Fitting a nanobody to the strands of ribosomal protein bL21

This site on large ribosomal subunit protein bL21, from an Anaerolineales bacterium, posed a mixed chemical problem. It consisted mostly of beta strands, with greasy side chains lying among charged ones, so a binder had to cover nonpolar surface without leaving charges or backbone groups stranded.

Target sequence: MKFAIVESGGKQYRAVEGTTIDVDRLAHEVGKKFDFERVLLVADGDTVSVGTPTVSVKVSATVVDHIKGPKVLSFKYRPKKRIRVRGGNRAHYTRLKIESIG

Starting nanobody: QVQLQESGGGLVQAGDSLRLSCTTSGSTYIPYLMGWFRQAPGEEREFGASITSNGRTIYADSVKGRFTISRDNAKNTVYLQMNSLKAEDTAVYYCAAIIYGRGGYDEVNLYWGQGTQVTVSS

Predicted complex (target, then binder):
């Protein structure tokens, strides 16, 4: 089919029409539709377009959900006691449905 | 740090052949796509050929039948065999790679080489 490389939050993602991707958290509310500001590459069959720096093709997405990644634990070693120190951070992501490329 | 190093460019006569190489270093993942793009003076960078990690190839119409892309995963190298070169093939040839990022399957990075000049004289 076709795909694009889009930029979000300083990272790049592979976007395929009709699929979902999880990007670093965005401030958009669930249900919001938007176009990515920067599209770096579009591949469509035998055609591949690259930007210098960006391609003018639009890639649209809809916010499906905001989710948290796995909890990352930290351990403090205590001599004579092997206890798990409860503490963790979870990365925050936004799940996007890729609506259209071009 | 991921780097792409191109080699094999040069000056040749129309009808000659040339083989370009591009080696990837600094990545823990095999690129899922590598390709060659070219840019003639005053023109936009255009697609030439690409190859996936499982060996599937795509060619631009202008080079089909004359160019062959291949890869050697053990050497982290992609090759472009260019046969029956024409003056219109004169360009700087850039290697590109799409590599998965640390953030899972969705995150990628697009990397470019420095370019290698191919000049085809009549």
């Amino acid at each position: 089919m076709k795909f694009a490389i889009v930029e979000s939050g300083g990272k790049q993602y592979r976007a395929v029409e009709g699929t979902t991707i999880d990007v670093d958290r965005l401030a958009h509310e669930v249900g919001k539709k938007f176009d990515f500001e920067r599209v770096l590459l579009v591949a469509d069959g035998d055609t591949v377009s690259v930007g210098t720096p960006t391609v003018s093709v639009k890639v649209s997405a809809t916010v499906v959900d905001h989710i948290k990644g796995p909890k990352v634990l930290s351990f403090k070693y205590r001599p004579k006691k092997r206890i798990r120190v409860r503490g963790g951070n979870r990365a925050h992501y936004t799940r996007l449905k890729i609506e259209s490329i071009g | 740090q991921v780097q792409l190093q191109e080699s094999g460019g040069g000056l040749v006569q129309a009808g000659d052949s040339l083989r370009l190489s591009c080696t990837t270093s600094g990545s823990t993942y095999i690129p899922y796509l590598m390709g060659w793009f070219r840019q003639a003076p005053g023109e936009e960078r255009e697609f030439g050929a690409s190859i996936t990690s499982n060996g599937r190839t795509i060619y631009a119409d202008s080079v089909k039948g004359r160019f062959t892309i291949s890869r050697d995963n053990a050497k982290n190298t992609v090759y472009l065999q260019m046969n029956s070169l024409k003056a219109e093939d004169t360009a700087v040839y850039y290697c590109a790679a799409i590599i998965y990022g640390r953030g899972g399957y969705d995150e990628v990075n697009l990397y470019w080489g420095q370019g290698t000049q191919v000049t085809v004289s009549s």

Numbering runs sequentially along each chain and follows no antibody scheme. All structures and changes in binding described here were computed, and none was measured. Each design was built on the best one so far, the incumbent, and compared with it. Residues belong to the nanobody unless marked as the target's.

At the start, CDR3 lay along target Q12 to R14, making backbone hydrogen bonds through D106, V108 and L110. Framework residues F37, F47 and W112 covered target V48 and V50, while K64 formed a salt bridge with target D46.

The first design, Y100→W in CDR3, scored about level with the start. The tyrosine had only grazed target R14, whereas the larger indole packed against it. Aromatic rings often sit well on arginine, but this contact brought no evident benefit, and Y100 stayed.

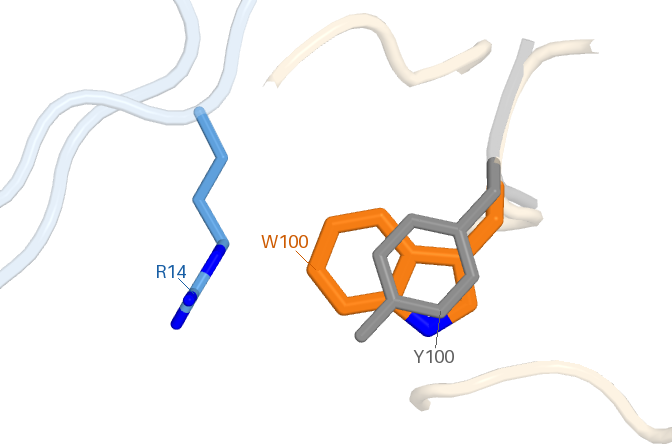
Y100→W beside target R14, with the old side chain gray, the new one orange and target residues blue, as in all the close-ups. In every panel, a dashed line is a polar contact in that particular model; a bond that most other predictions lack is treated as absent in the text.

L110→P, also in CDR3, was predicted to impair binding severely. Leucine had packed on target L41 and made a backbone hydrogen bond to target Q12; with proline, the nanobody could not be placed reliably. Proline lacks an amide hydrogen and restricts the backbone, which probably disrupted the pairing with the target strand.

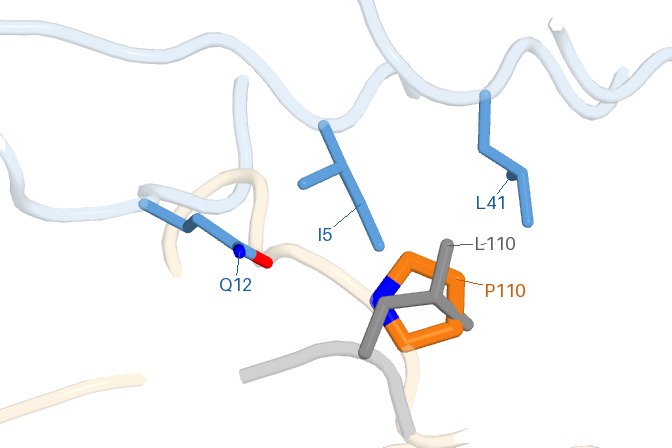
L110→P laid onto the earlier design's pose, with target I5, Q12 and L41.

With Y32→E in CDR1, computed binding went down. The ring had rested on target R14, and the glutamate found no lasting partner. An acid near an arginine looks attractive, but here it apparently gave up packing without securing a salt bridge.

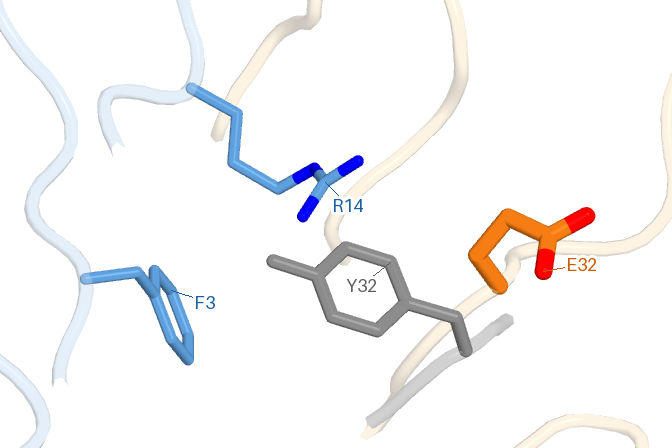
Y32→E with target F3 and R14.

E107→L in CDR3 left predicted binding essentially unchanged. Both side chains packed on target K11 and Y13, suggesting that the glutamate's charge mattered little despite the neighboring lysine. The starting sequence remained the incumbent.

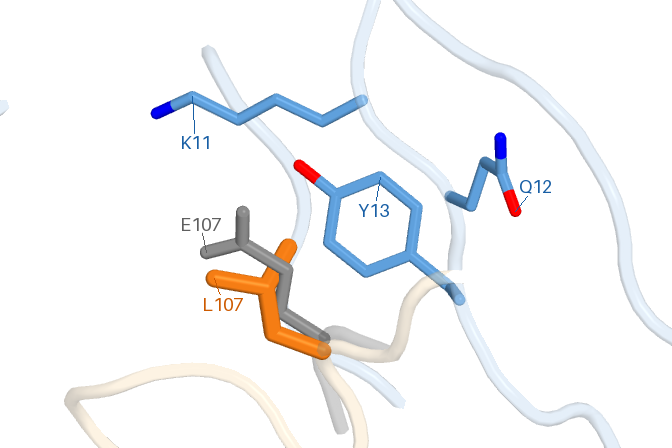
E107→L with target K11, Q12 and Y13.

L33→W in CDR1 scored above the start. Leucine had made no consistent contact, while tryptophan reached target F3, L41 and V48. The broad ring probably covered a hydrophobic patch that the shorter side chain had left open. This design became the incumbent, and W33 was carried forward.

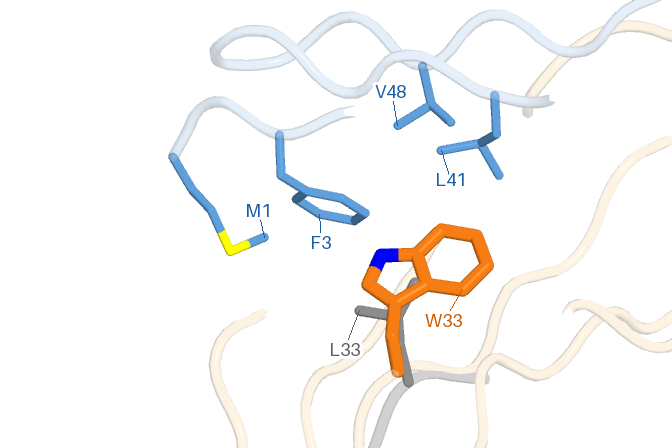
L33→W with target M1, F3, L41 and V48.

T52→L in CDR2 made no appreciable difference to computed binding. Threonine had no stable partner, and leucine picked up target M1, while D106 sat close to the like charge of target D22. Touching the end of the target chain seemed to be worth little, and T52 was retained.

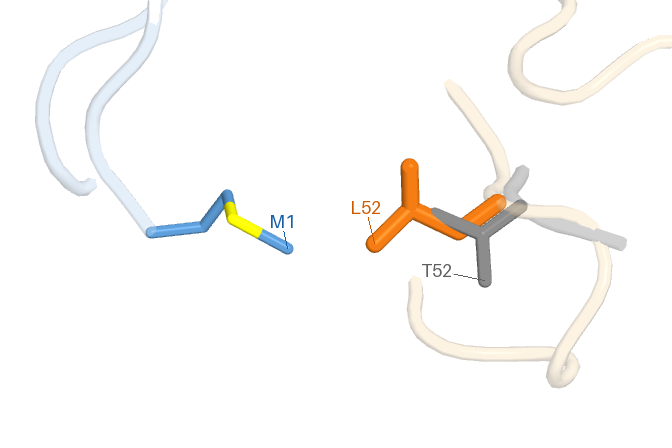
T52→L beside target M1.

D106→I in CDR3 scored far below the incumbent. Aspartate had paired its backbone with target R14, packed on target I21 and hydrogen bonded to the backbone of target D22. Isoleucine lost those bonds and merely brushed target Q12, Y13, R14 and I21. Removing an acid from beside another acid might have seemed helpful, but the polar anchoring was apparently worth much more.

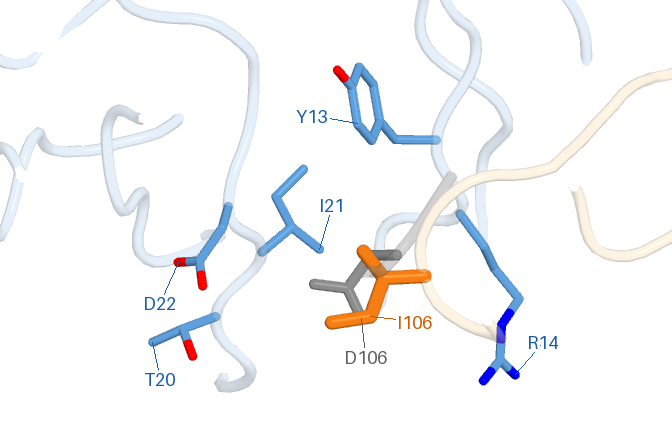
D106→I with target Y13, R14, T20, I21 and D22.

Computed binding also fell sharply with V108→I in CDR3. Like valine, isoleucine packed on target I5, Q12, Y13 and R14 and kept the backbone bond to target Q12. Elsewhere, however, W33 lost target L41, E107 lost target Y13, and D106 lay near target D22. The extra methylene may have wedged a tight part of the interface apart.

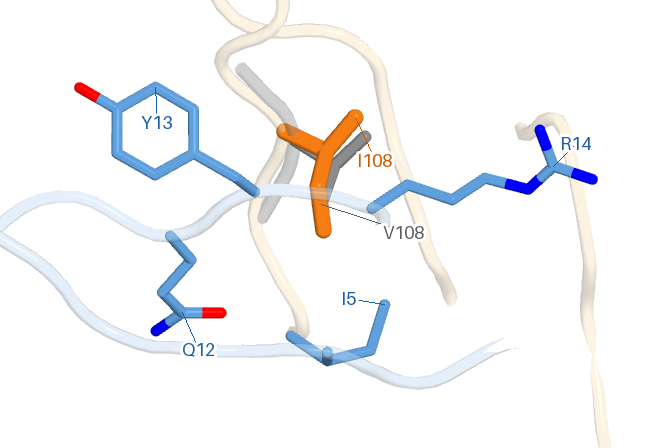
V108→I with target I5, Q12, Y13 and R14.

The pair Y32→E + V108→A was predicted to improve binding. E32 gave up the tyrosine's packing and hydrogen bond with target R14. A108 kept the backbone bond to target Q12 but packed only on target R14. E107 came away from target K11 and Y13, while R45 gained target V50 and L110 gained target L40.

A smaller residue at 108 may have let the nanobody settle differently, which would fit the isoleucine result and the earlier penalty for E32. Alanine was never tested alone, though, and that penalty preceded W33, so the credit could not be assigned. Both substitutions entered the incumbent.

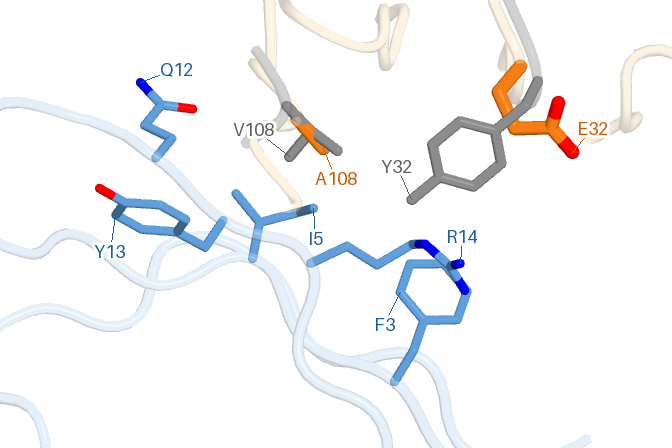
Y32→E + V108→A with target F3, I5, Q12, Y13 and R14.

G104→H in CDR3 scored on a par with this new incumbent. Where glycine had made no regular contact, histidine packed on target D22 and Y93, and E107 regained target K11. There was evidently room for a ring but no clear reward, so glycine stayed.

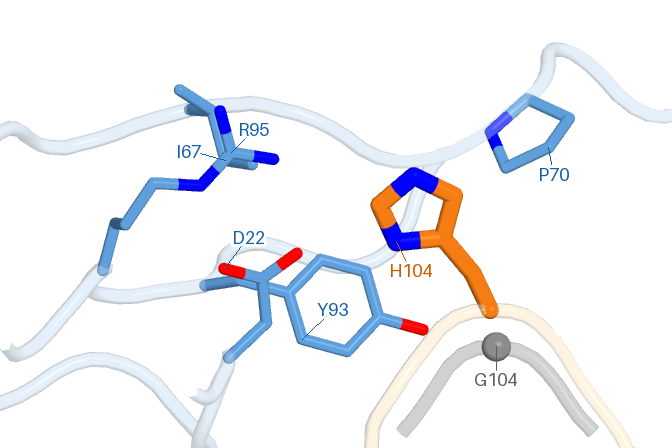
G104→H with target D22, I67, P70, Y93 and R95.

T52→Y was likewise neutral in the prediction and was not kept. Tyrosine reached target F3, which threonine had not. As with leucine, extra nonpolar contact from this position added nothing discernible.

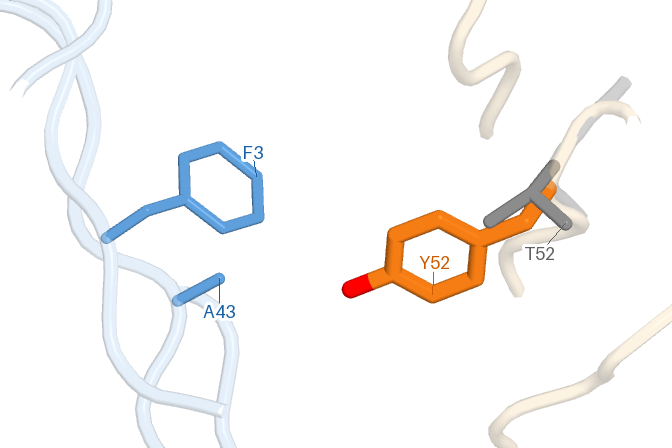
T52→Y with target F3 and A43.

After I58→K in CDR2, computed binding held steady. Isoleucine had packed on target D46; lysine instead lay against target G45 and hydrogen bonded to its backbone. It formed no salt bridge with the nearby aspartate, and the exchange of contacts seemed an even one. I58 remained.

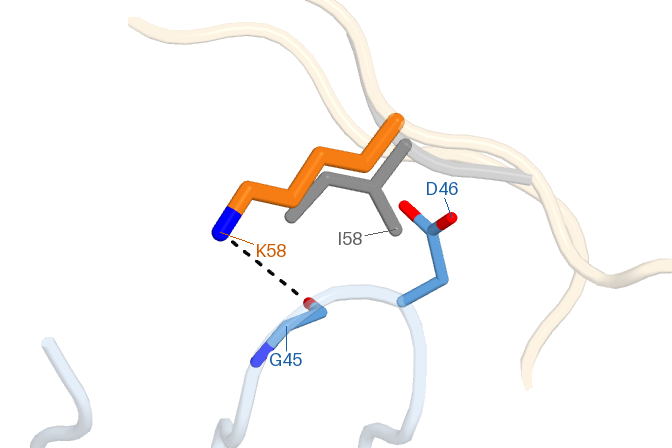
I58→K with target G45 and D46.

Y105→V in CDR3 scored much the same as the incumbent and was set aside. The tyrosine had packed on target Y93, and valine lost that contact. Together with the histidine at 104, this suggested that the area around target Y93 contributed little.

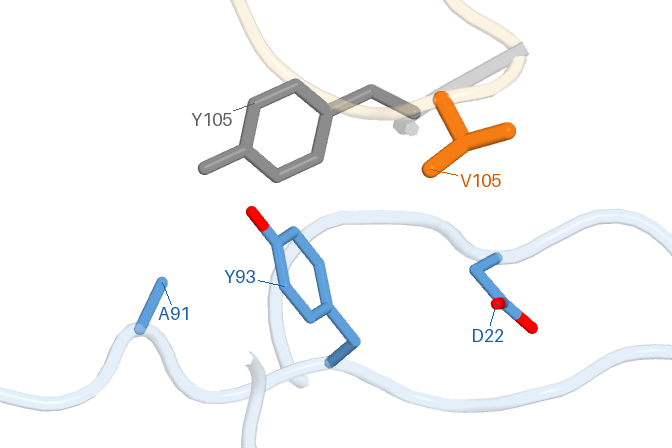
Y105→V with target D22, A91 and Y93.

I58→S + L110→Q sent computed binding steeply down. I58 had lain on target D46, and L110 had covered target L40 and L41 while bonding through its backbone to target Q12. The variant had no trustworthy pose, so new contacts could not be read. Putting a polar amide against those leucines was a plausible cause, but the serine could not be excluded.

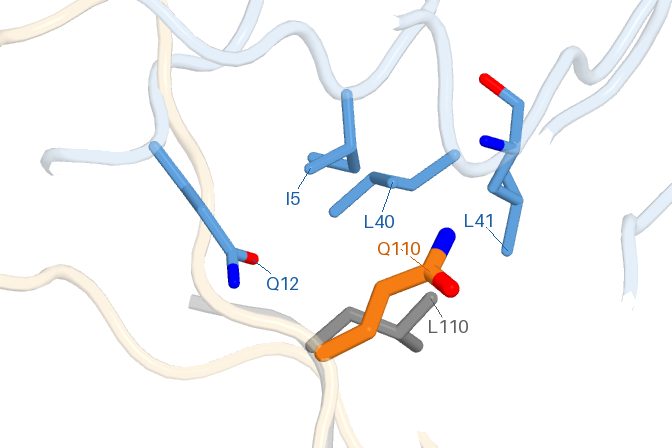
L110→Q laid onto the earlier design's pose, with target I5, Q12, L40 and L41.

I98→T + A108→V, both in CDR3, scored below the incumbent. Isoleucine had packed on target F3 and I5, and threonine kept only the latter. Valine made the same contacts as alanine, but D106 lost its backbone bond to target R14 and L110 lost target L40. Contacts gained by W33 with target F3 and by E107 with target K11 did not compensate. Thinner hydrophobic cover at 98, renewed crowding at 108, or both could have been responsible.

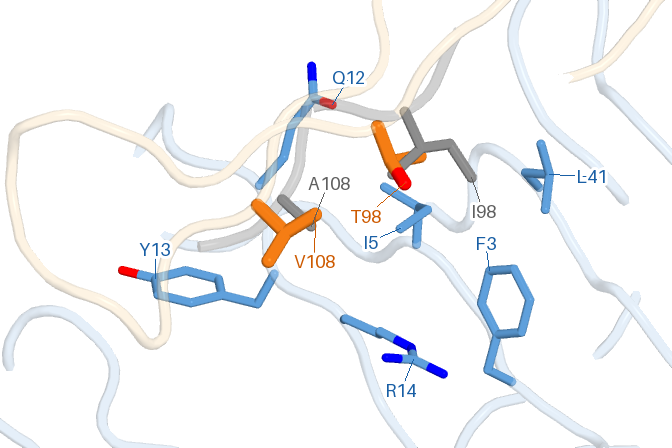
I98→T + A108→V with target F3, I5, Q12, Y13, R14 and L41.

N109→L in CDR3 was predicted to impair binding greatly. Either residue made only glancing contact with target Q12, and the other change was that L110 lost target L40. The contacts did not explain so large a drop, although asparagine may have supported the loop's shape.

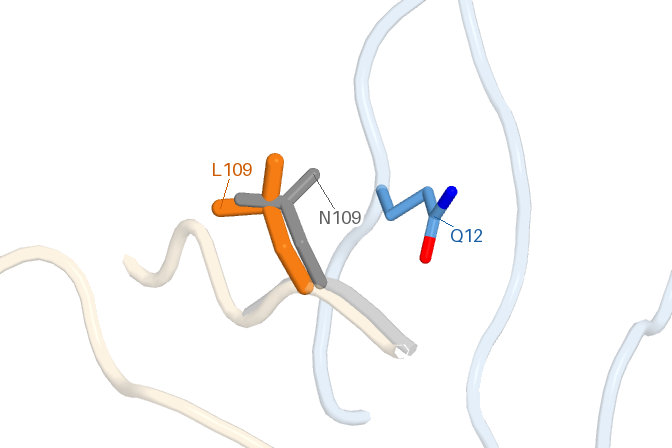
N109→L beside target Q12.

With I58→N, computed binding went up. Isoleucine had simply packed on target D46, whereas asparagine packed on target G45 and D46 and hydrogen bonded to both, through the backbone in the case of the glycine. Y59 gained a backbone hydrogen bond to target D46, F47 packed on that residue too, and W33 gained target F3, although L110 lost target L40. Lysine had bonded to target G45 without benefit, so the short amide's engagement of target D46 was the likelier advantage. N58 joined the incumbent.

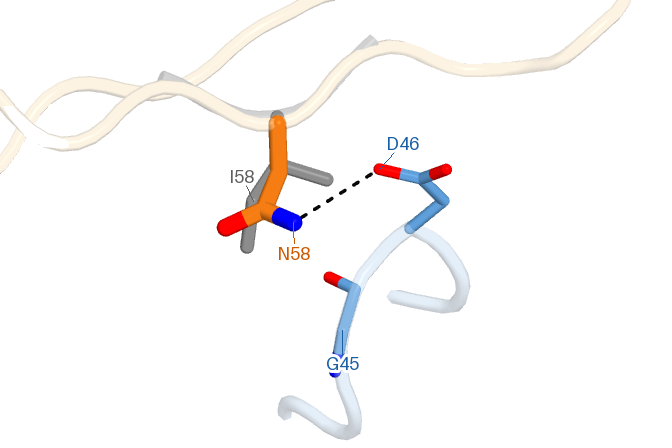
I58→N with target G45 and D46.

Y100→E produced no clear change in predicted binding. The tyrosine's faint contact with target R14 disappeared, and the new glutamate found no partner. E32 now formed a salt bridge with target R14, while N58 lost its bond to the backbone of target G45. These shifts may have offset each other, and Y100 was kept.

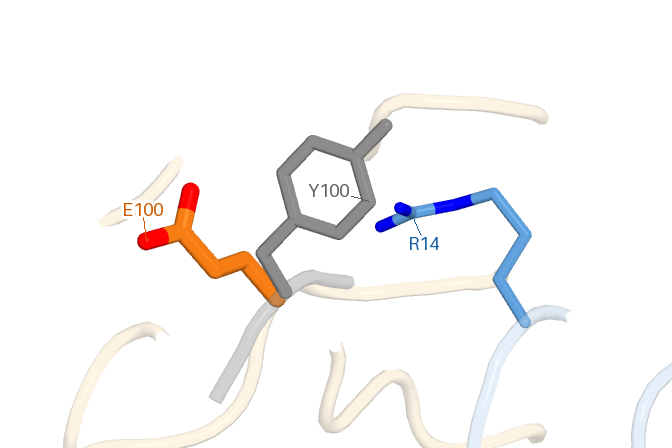
Y100→E beside target R14.

The best design overall therefore carried Y32→E + L33→W + I58→N + V108→A. It scored far above the start, and its interface was predicted with confidence.

Final nanobody: QVQLQESGGGLVQAGDSLRLSCTTSGSTYIPEWMGWFRQAPGEEREFGASITSNGRTNYADSVKGRFTISRDNAKNTVYLQMNSLKAEDTAVYYCAAIIYGRGGYDEANLYWGQGTQVTVSS

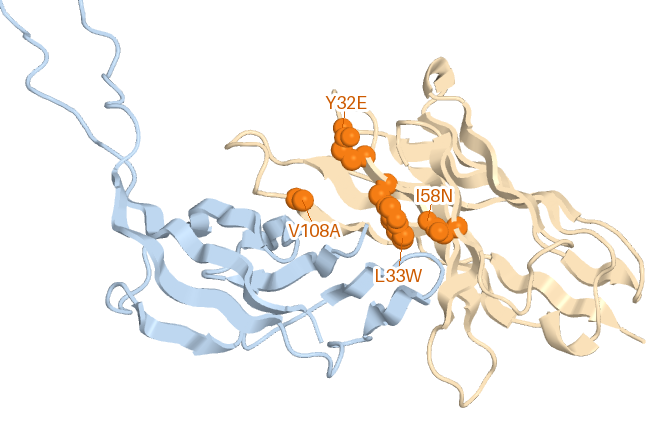
The whole final complex, with the target pale blue, the nanobody pale orange and side chains that differ from the start as orange spheres.

The predictions favored a binder that kept CDR3 bonded to the target strand at Q12 and R14, through positions 106, 108 and 110. That went with aspartate at 106, despite the neighboring acid, asparagine at 109 and leucine at 110 over target L41. A small side chain appeared to suit 108, although alanine succeeded only alongside E32. Isoleucine at 106 or 108, leucine at 109 and proline at 110 were the clearest things to avoid.

On the hydrophobic face, the predictions favored a large aromatic at 33 against target F3 and L41, with I98 retained on target F3 and I5, and F37, F47 and W112 covering target V48 and V50. At the loop holding target G45 and D46, they favored a short hydrogen-bonding amide at 58, accompanied by the Y59 backbone bond and the K64 salt bridge. The substitutions tried at 52, 100, 104, 105 and 107 changed little, so a new contact was not in itself a reason to expect tighter binding.